A nanobody against a Deinococcus DUF6960 family protein

The surface covered by this nanobody combined a hydrophobic patch on the target's strands, acidic side chains on a helix and a loop, and a neighbouring region of mixed charge. CDR1, CDR2 and some framework residues lay over the patch and the helix, while CDR3 reached across the rest. The target is a DUF6960 family protein from Deinococcus, possibly a single domain of it.

Target sequence: MEKVRRFGLYPWFEEHGVHLVHSDDLDAWRALGPYGRVFELLGEEGEYLALGYGDQIFWVRPELWRELRDVPFGVGDRVQTQDRIEGIIYEALWHHQHEQAFYLILKQGRRTTKRYSKYDLT

Starting nanobody: EVQLVESGGGLVQPGGSLRLSCAASGSGFSRAFLAWYRQAPGKGRELVAGIEKKGRTFYADSVKGRFTISRDNAKNTLYLQMNSLRPEDTAVYYCAFAVYDEVTGATKRYWGQGTLVTVSS

Backbone model:
């Protein structure tokens, strides 16, 4: 069975070491703050995984990668809420206690703060 | 807004080659993440290859060594060279364009209409 989009976590802090992140990506990685974000695994090349977060791509070593199951959406995806309003996911985050992803949605050009689960979106 | 138009699909025998093109209109091509996805009948859309603005590329395992993604920023065109084609490569191929929009503060994804590739003897 062919795989579809793959998602996961990369719970990195400075004490884990900058060597885990490709030097070309380190400044953007720090600015993003990767802990708690849901990344898309786009591929592998050599010793690195290519992780996507919207239009940003980060090349990281696999040591901290934790693949998730049952995550259907990522940053940049166009979705519809239960009230049939279209939105764009601008953040994909992990709720550690509930062990599921939640999303923040741009609606009608404005960032909203309601947390959506996969069950709230299509 | 961005519009994407794929071309170059068709019927080809196993072992053959095709080159797909995706012409983009609008702004932001040179700073976008560009990718090819494919969708076989009854299956989900899967990533085939990506190229980021810095020029780094990556591929699905199933196509490594056979497919090459490239971009021409002067022509606003994304390419996929597909060699050694197999029946399992049969799918509709979509180009995808993801770019940060500073006005809304969000990444926007754009998709083309798709171009059908059929690999059959």
């Amino acid at each position: 069975m062919e795989k579809v989009r793959r998602f996961g976590l990369y719970p990195w802090f400075e004490e884990h070491g900058v060597h885990l992140v490709h030097s070309d990506d380190l400044d953007a990685w720090r600015a993003l703050g990767p802990y708690g974000r849901v990344f898309e695994l786009l591929g592998e090349e050599g010793e690195y995984l290519a992780l996507g977060y919207g239009d940003q791509i980060f090349w990281v070593r696999p040591e901290l990668w934790r693949e998730l199951r049952d995550v259907p959406f990522g940053v940049g995806d166009r979705v519809q809420t239960q009230d049939r309003i279209e939105g764009i996911i601008y953040e994909a985050l992990w709720h550690h206690q509930h062990e599921q992803a939640f999303y923040l949605i741009l609606k009608q050009g404005r960032r909203t703060t309601k947390r959506y689960s996969k069950y709230d979106l299509t | 807004e961005v519009q994407l138009v794929e071309s170059g699909g068709g019927l080809v025998q196993p072992g053959g080659s095709l080159r797909l093109s995706c012409a983009a209109s609008g702004s932001g091509f040179s700073r976008a993440f560009l990718a090819w996805y494919r969708q076989a009948p009854g299956k989900g859309r899967e990533l085939v290859a990506g190229i980021e603005k810095k020029g780094r590329t990556f591929y699905a395992d199933s196509v490594k060594g056979r497919f090459t993604i490239s971009r021409d920023n002067a022509k606003n065109t994304l390419y996929l060279q597909m060699n050694s084609l197999r029946p399992e490569d049969t799918a509709v191929y979509y180009c995808a364009f993801a770019v940060y929009d500073e006005v809304t503060g969000a990444t926007k994804r754009y998709w083309g209409q798709g171009t059908l590739v059929t690999v059959s003897s």

All structures and shifts in binding described here came from computer prediction, and none was measured. Residues are numbered sequentially along each chain, without an antibody numbering scheme. Each round changed the incumbent, meaning the best design so far, and was compared with it.

Round 1. V99I/T107V/R109F changed CDR3. Val99 had grazed target Asp55. Thr107 had packed against target Gly54, Asp55 and Gly76, hydrogen bonding to the backbone and side chain of Asp55. Arg109 had formed salt bridges with target Glu40 and Asp77 and rested on Gly76, close to the like-charged Arg5. The variant was predicted to bind far more weakly and had no reliable pose. Removing a hydroxyl and a positive charge beside acidic groups was probably costly, though no single change could be blamed.

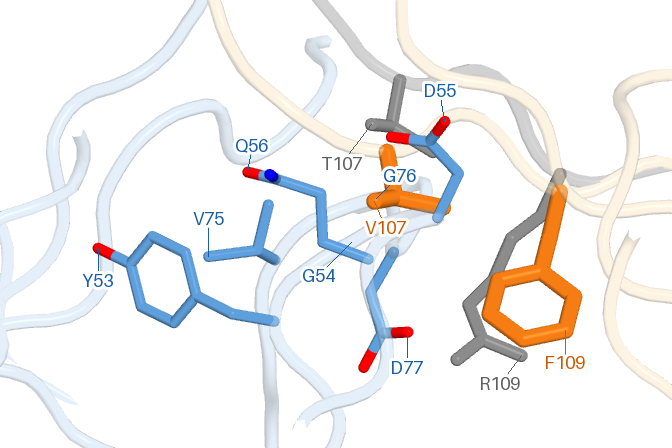
T107V and R109F overlaid on the earlier pose near target Asp55, Gly76 and Asp77, with old side chains gray, new ones orange and target residues blue. Dashes in these pictures mark polar contacts in a single prediction; the description keeps to bonds found in a majority of the models.

Round 2. In R31T/T104V/R109K, Arg31 of CDR1 had lacked a steady partner, Thr104 had packed against target Leu106, and Arg109 had bridged to target Glu40 and Asp77. Together the changes were predicted to strengthen binding, and this design became the incumbent. Thr31 also lacked a steady partner, and Val104 stayed on Leu106. Lys109 lost the Glu40 bridge but kept Asp77 and Gly76, remained near Arg5, and hydrogen bonded to the backbone of target Val75. Valine may have suited the leucine better than a polar threonine, but the credit could not be divided.

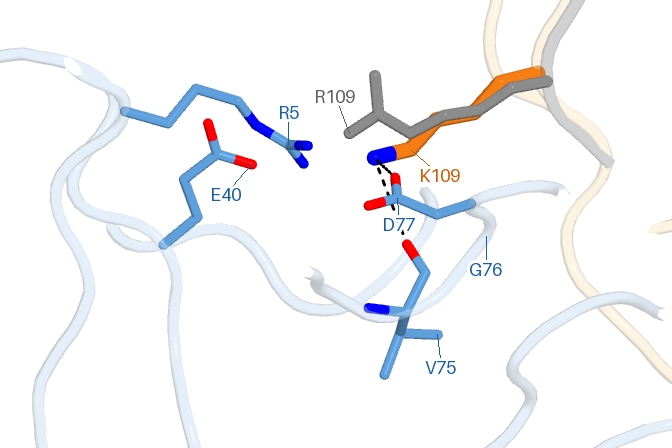
R109K beside target Arg5, Glu40, Val75, Gly76 and Asp77.

Round 3. K54G removed a CDR2 side chain that had formed a salt bridge with target Asp25 and a hydrogen bond to the backbone of Asp24. The change was predicted to be severely damaging, and the binder could not be placed with confidence. Glycine offers neither charge nor reach, so the lysine probably anchored CDR2 to the acidic helix.

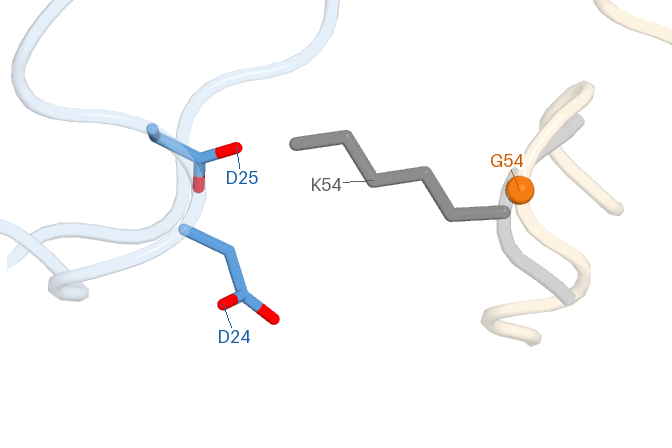
K54G near target Asp24 and Asp25.

Round 4. Y100E replaced a CDR3 tyrosine that had only brushed target Asp55 and Arg111. The modelled interface deteriorated sharply, leaving no dependable pose. Such light contacts did not readily explain the loss. Glutamate may have been repelled by Asp55, or the ring may have supported the loop's shape.

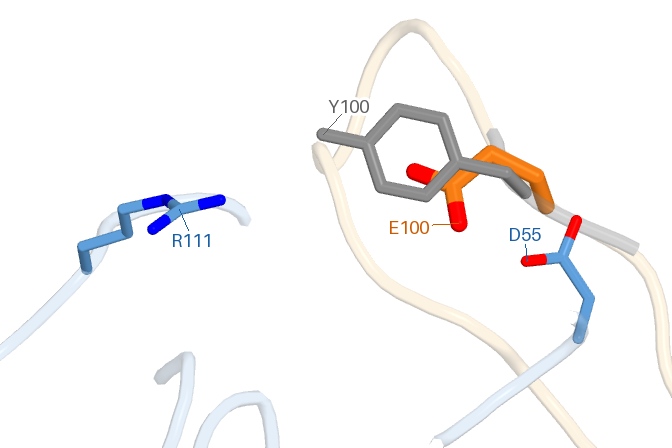
Y100E with target Asp55 and Arg111.

Round 5. Y59W enlarged a CDR2 residue whose backbone had hydrogen bonded to target Glu45. This was predicted to weaken binding. Trp59 of the binder merely skimmed target Gly43, Glu44 and Glu45 without that bond, and framework Lys64 lost its hydrogen bond to the Glu44 backbone. The larger ring probably nudged the binder away from this strand.

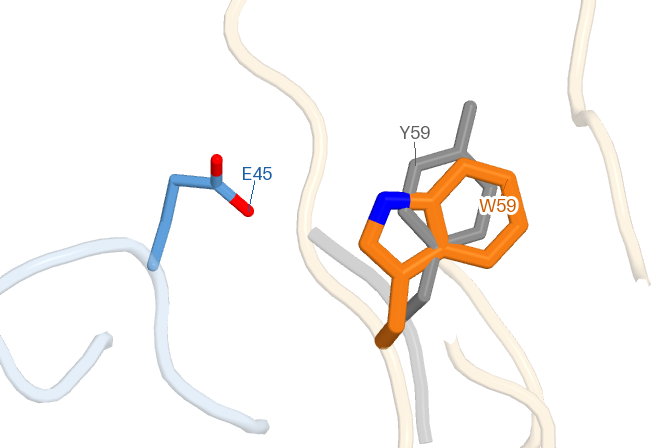
Y59W beside target Glu45.

Round 6. T107H exchanged the threonine that had sat against target Gly54, Asp55 and Gly76 and hydrogen bonded to Asp55. The change was predicted to destabilize the complex greatly, and no convincing pose emerged. Histidine can form hydrogen bonds, but its ring was probably too large for the space and unable to reproduce the hydroxyl's geometry.

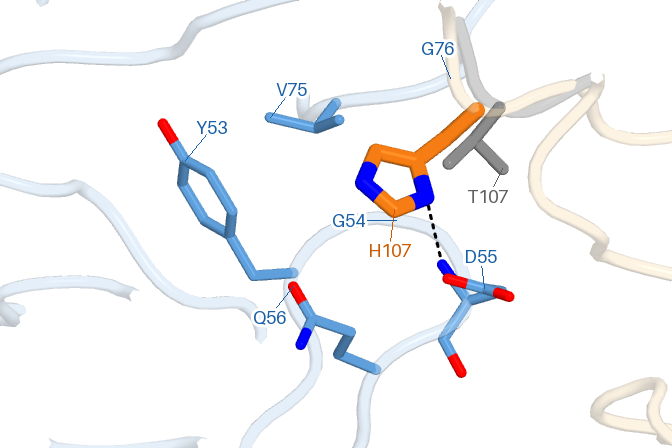
T107H among target Gly54, Asp55 and Gly76.

Round 7. R56Y altered a CDR2 arginine that had paired with target Asp25 and packed against target Trp59. Binding was predicted to weaken drastically, with no trustworthy placement of the binder. Tyrosine could in principle pack on tryptophan, so the missing positive charge was a likely cause.

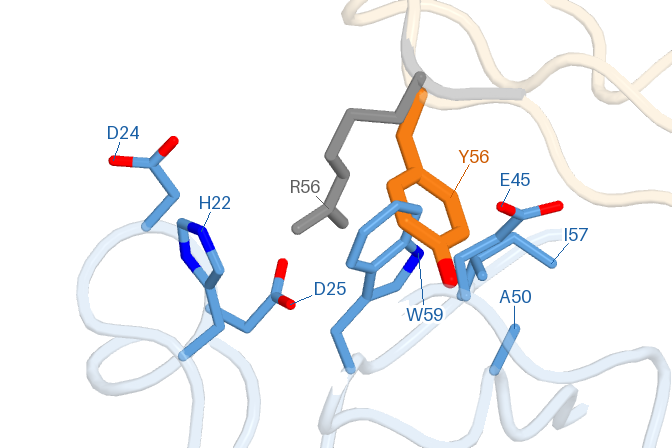
R56Y overlaid on the earlier pose near target Asp25 and Trp59.

Round 8. A98S added a hydroxyl to a CDR3 alanine that had lightly touched target Asp55. Small as it was, the change was predicted to be highly damaging, and the pose became uncertain. The contacts gave little explanation, although a polar group may have been awkward to bury at the base of the loop.

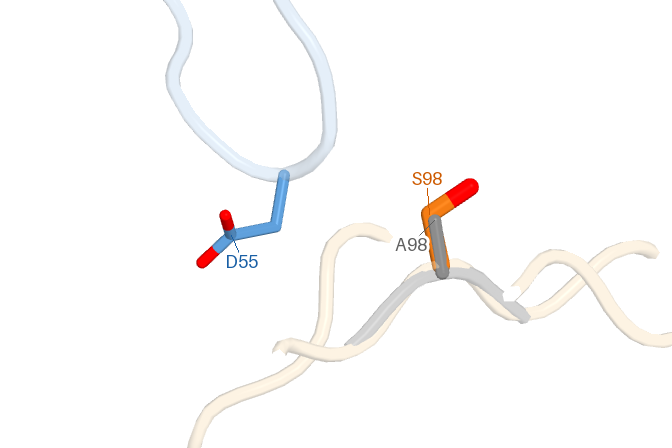
A98S next to target Asp55.

Round 9. A98N put an amide in place of the same methyl group at the edge of target Asp55. This variant was predicted to bind much more weakly and also lacked a credible pose. Serine and asparagine are both larger and more polar than alanine, suggesting that the position needed a small nonpolar residue.

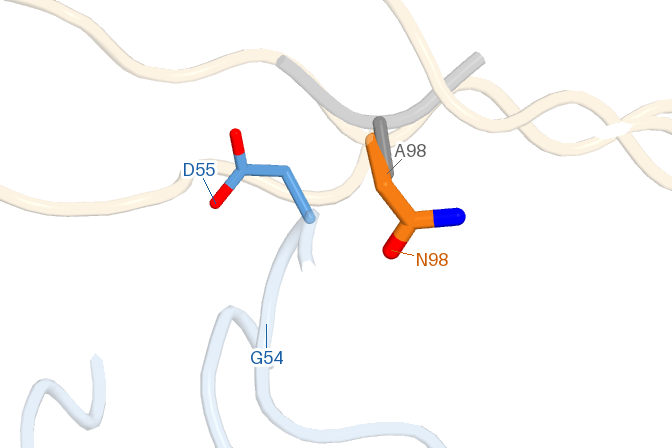
A98N near target Gly54 and Asp55.

Round 10. R56Q substituted glutamine for the arginine that had engaged target Asp25 and Trp59. The modelled interface deteriorated badly, and no pose could be trusted. Neither an aromatic ring nor a flexible amide had stood in for arginine, which pointed to its combination of charge and reach.

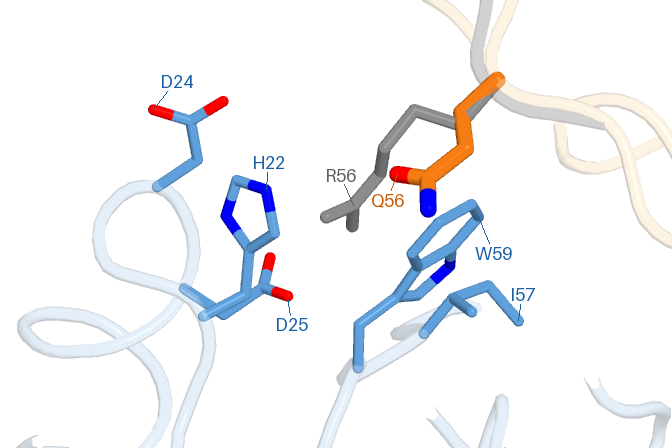
R56Q overlaid on the earlier pose near target Asp24, Asp25 and Trp59.

Round 11. K108L replaced a CDR3 lysine that had packed against target Ile88. The change was predicted to be advantageous and was carried forward. Leu108 made only glancing contact with Ile88, while binder Tyr100 gained a hydrogen bond to target Arg111. Direct packing therefore did not explain the gain. Removing a charge beside a hydrophobic residue, or a subtle resettling of the loop, may have helped.

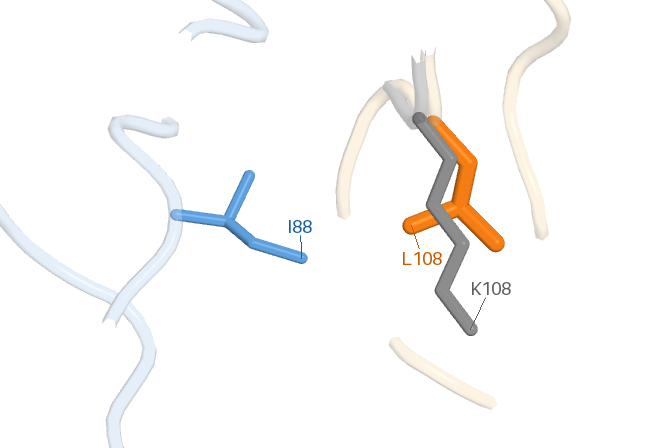
K108L beside target Ile88.

Round 12. F33M/F58W/T107I touched every CDR. Phe33 had packed on target Leu42 and Ile57, Phe58 on Leu42 and Ala50, and Thr107 had hydrogen bonded to Asp55. The combination was predicted to destabilize the complex severely. Met33 kept the same partners, and Trp58 added packing on target Ile57 and Trp59 and a hydrogen bond to the Leu42 backbone. Ile107, however, lost the Asp55 bonds and the Gly76 contact. Binder Tyr100 lost its bond to target Arg111, Leu108 settled onto Ile88, and Lys109 traded its Val75 bond for links to target Glu40 and Gly76. Given round 6, losing the threonine was a plausible cause, though it was not isolated here.

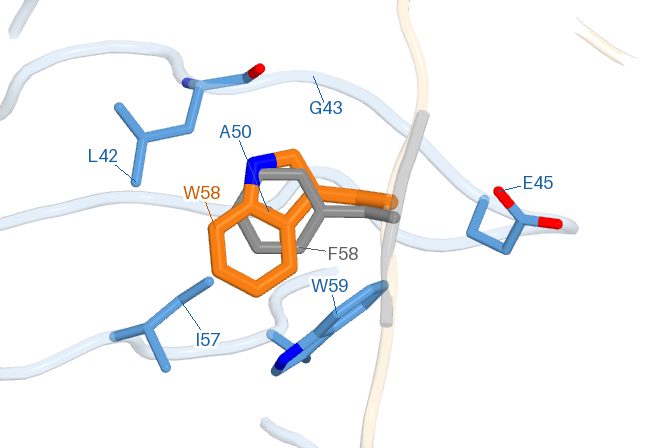
F58W among target Leu42, Ala50, Ile57 and Trp59.

Round 13. E52D shortened a CDR2 glutamate that packed on target Ile57 but no longer made the starting design's hydrogen bond to target Trp59. The variant was predicted to bind more tightly and became the incumbent. Asp52 kept Ile57 and restored the Trp59 bond, while binder Phe58 gained packing on target Gly43 and Trp59. The shorter side chain probably positioned its carboxylate better and let CDR2 sit closer.

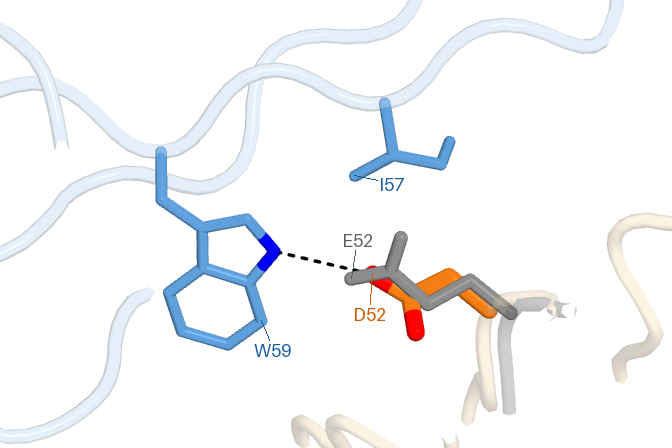
E52D with target Ile57 and Trp59.

Round 14. A106M lengthened a CDR3 alanine that had grazed target Ile88, Tyr90 and Leu106. It was predicted to weaken binding greatly. Met106 did pack on Ile88 and Leu106, but binder Tyr100 lost its bond to target Arg111 and Thr107 lost contact with target Gly76. The added bulk apparently displaced the loop, costing more than the new packing returned.

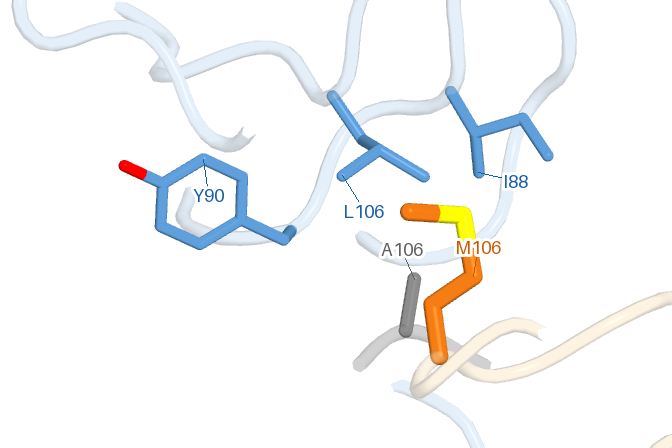
A106M against target Ile88, Tyr90 and Leu106.

Round 15. R56G/G105Y/K109R involved Arg56, which had engaged target Asp25 and Trp59; Gly105, whose backbone had bonded to target Arg111; and Lys109, which had contacted target Gly76 and Asp77 near Arg5. The modelled interface deteriorated steeply, and the binder had no secure pose. Rounds 7 and 10 suggested that losing Arg56 could suffice, so the other changes could not be judged separately.

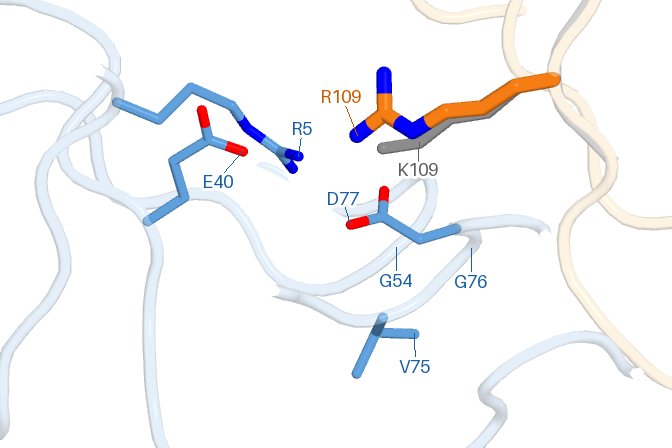
K109R near target Arg5, Glu40, Gly76 and Asp77.

Round 16. F58L replaced the CDR2 ring that now packed on target Leu42, Gly43, Glu45, Ala50 and Trp59. The change was predicted to be tolerated, with binding about the same, and the incumbent stayed. Leu58 retained Leu42, Glu45 and Trp59, suggesting that aromaticity was unnecessary here.

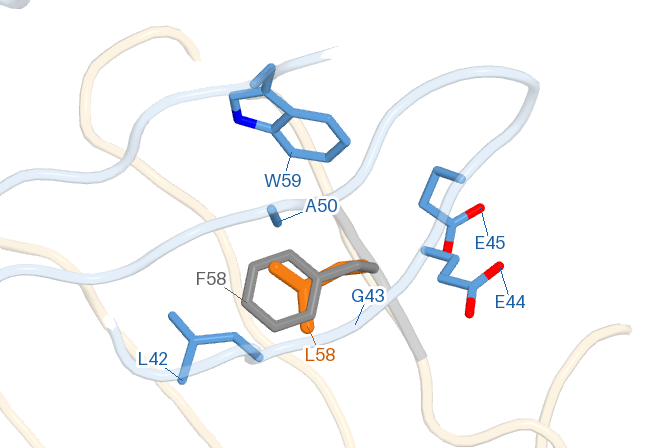
F58L among target Leu42, Glu45, Ala50 and Trp59.

Round 17. F58M put a flexible chain in place of the same phenylalanine, spread over the target patch around Leu42, Ala50 and Trp59. Predicted binding was essentially unchanged, and phenylalanine was retained. Met58 packed on those residues but no longer on Gly43 or Glu45. Covering Leu42 and Trp59 with a hydrophobic group appeared to be enough.

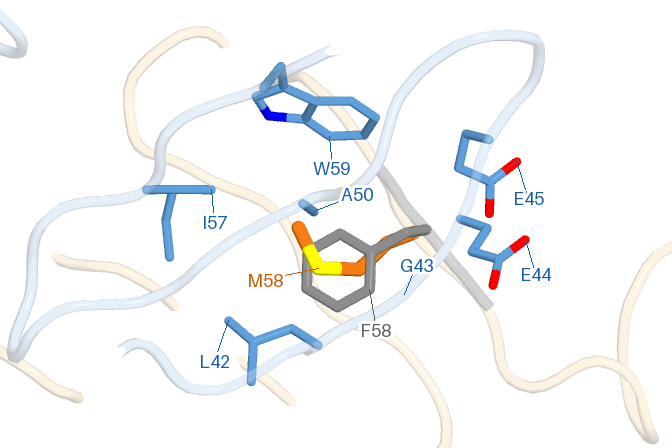
F58M among target Leu42, Ala50 and Trp59.

The best design overall was the incumbent from round 13, carrying R31T/E52D/T104V/K108L/R109K. It had a confidently modelled interface and was predicted to bind far more tightly than the starting nanobody.

Final nanobody: EVQLVESGGGLVQPGGSLRLSCAASGSGFSTAFLAWYRQAPGKGRELVAGIDKKGRTFYADSVKGRFTISRDNAKNTLYLQMNSLRPEDTAVYYCAFAVYDEVVGATLKYWGQGTLVTVSS

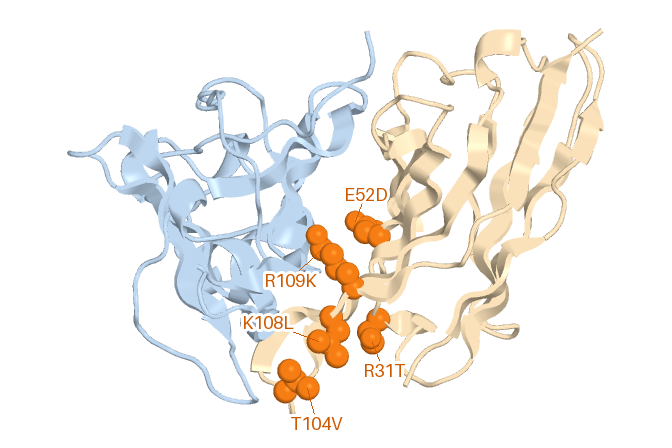
The whole final complex, with the target pale blue, the binder pale orange and side chains that differ from the start as orange spheres.

Against this target, the predictions favored long, positive side chains at binder positions 54 and 56, facing target Asp25, and a short acid at 52 to bond with target Trp59. The hydrophobic patch around target Leu42 was covered by binder Phe33, Leu47 and Phe58, with leucine or methionine serving about equally well at 58. Tyrosine was preferred to tryptophan at binder position 59, preserving backbone bonds along the target strand.

In CDR3, the predictions favored a close fit around target Asp55, with alanine at 98, tyrosine at 100 and threonine at 107. They also favored leucine over lysine at 108 and a small residue at 106. Val104 on target Leu106 and Lys109 beside target Asp77 belonged to the best design, though neither was tested alone. The changes to avoid were those that removed the positive charges facing the acidic helix, placed an acid at 100, made 98 larger and polar, or added bulk at 106 or 107. Extra packing did not compensate when it came with the loss of existing hydrogen bonds.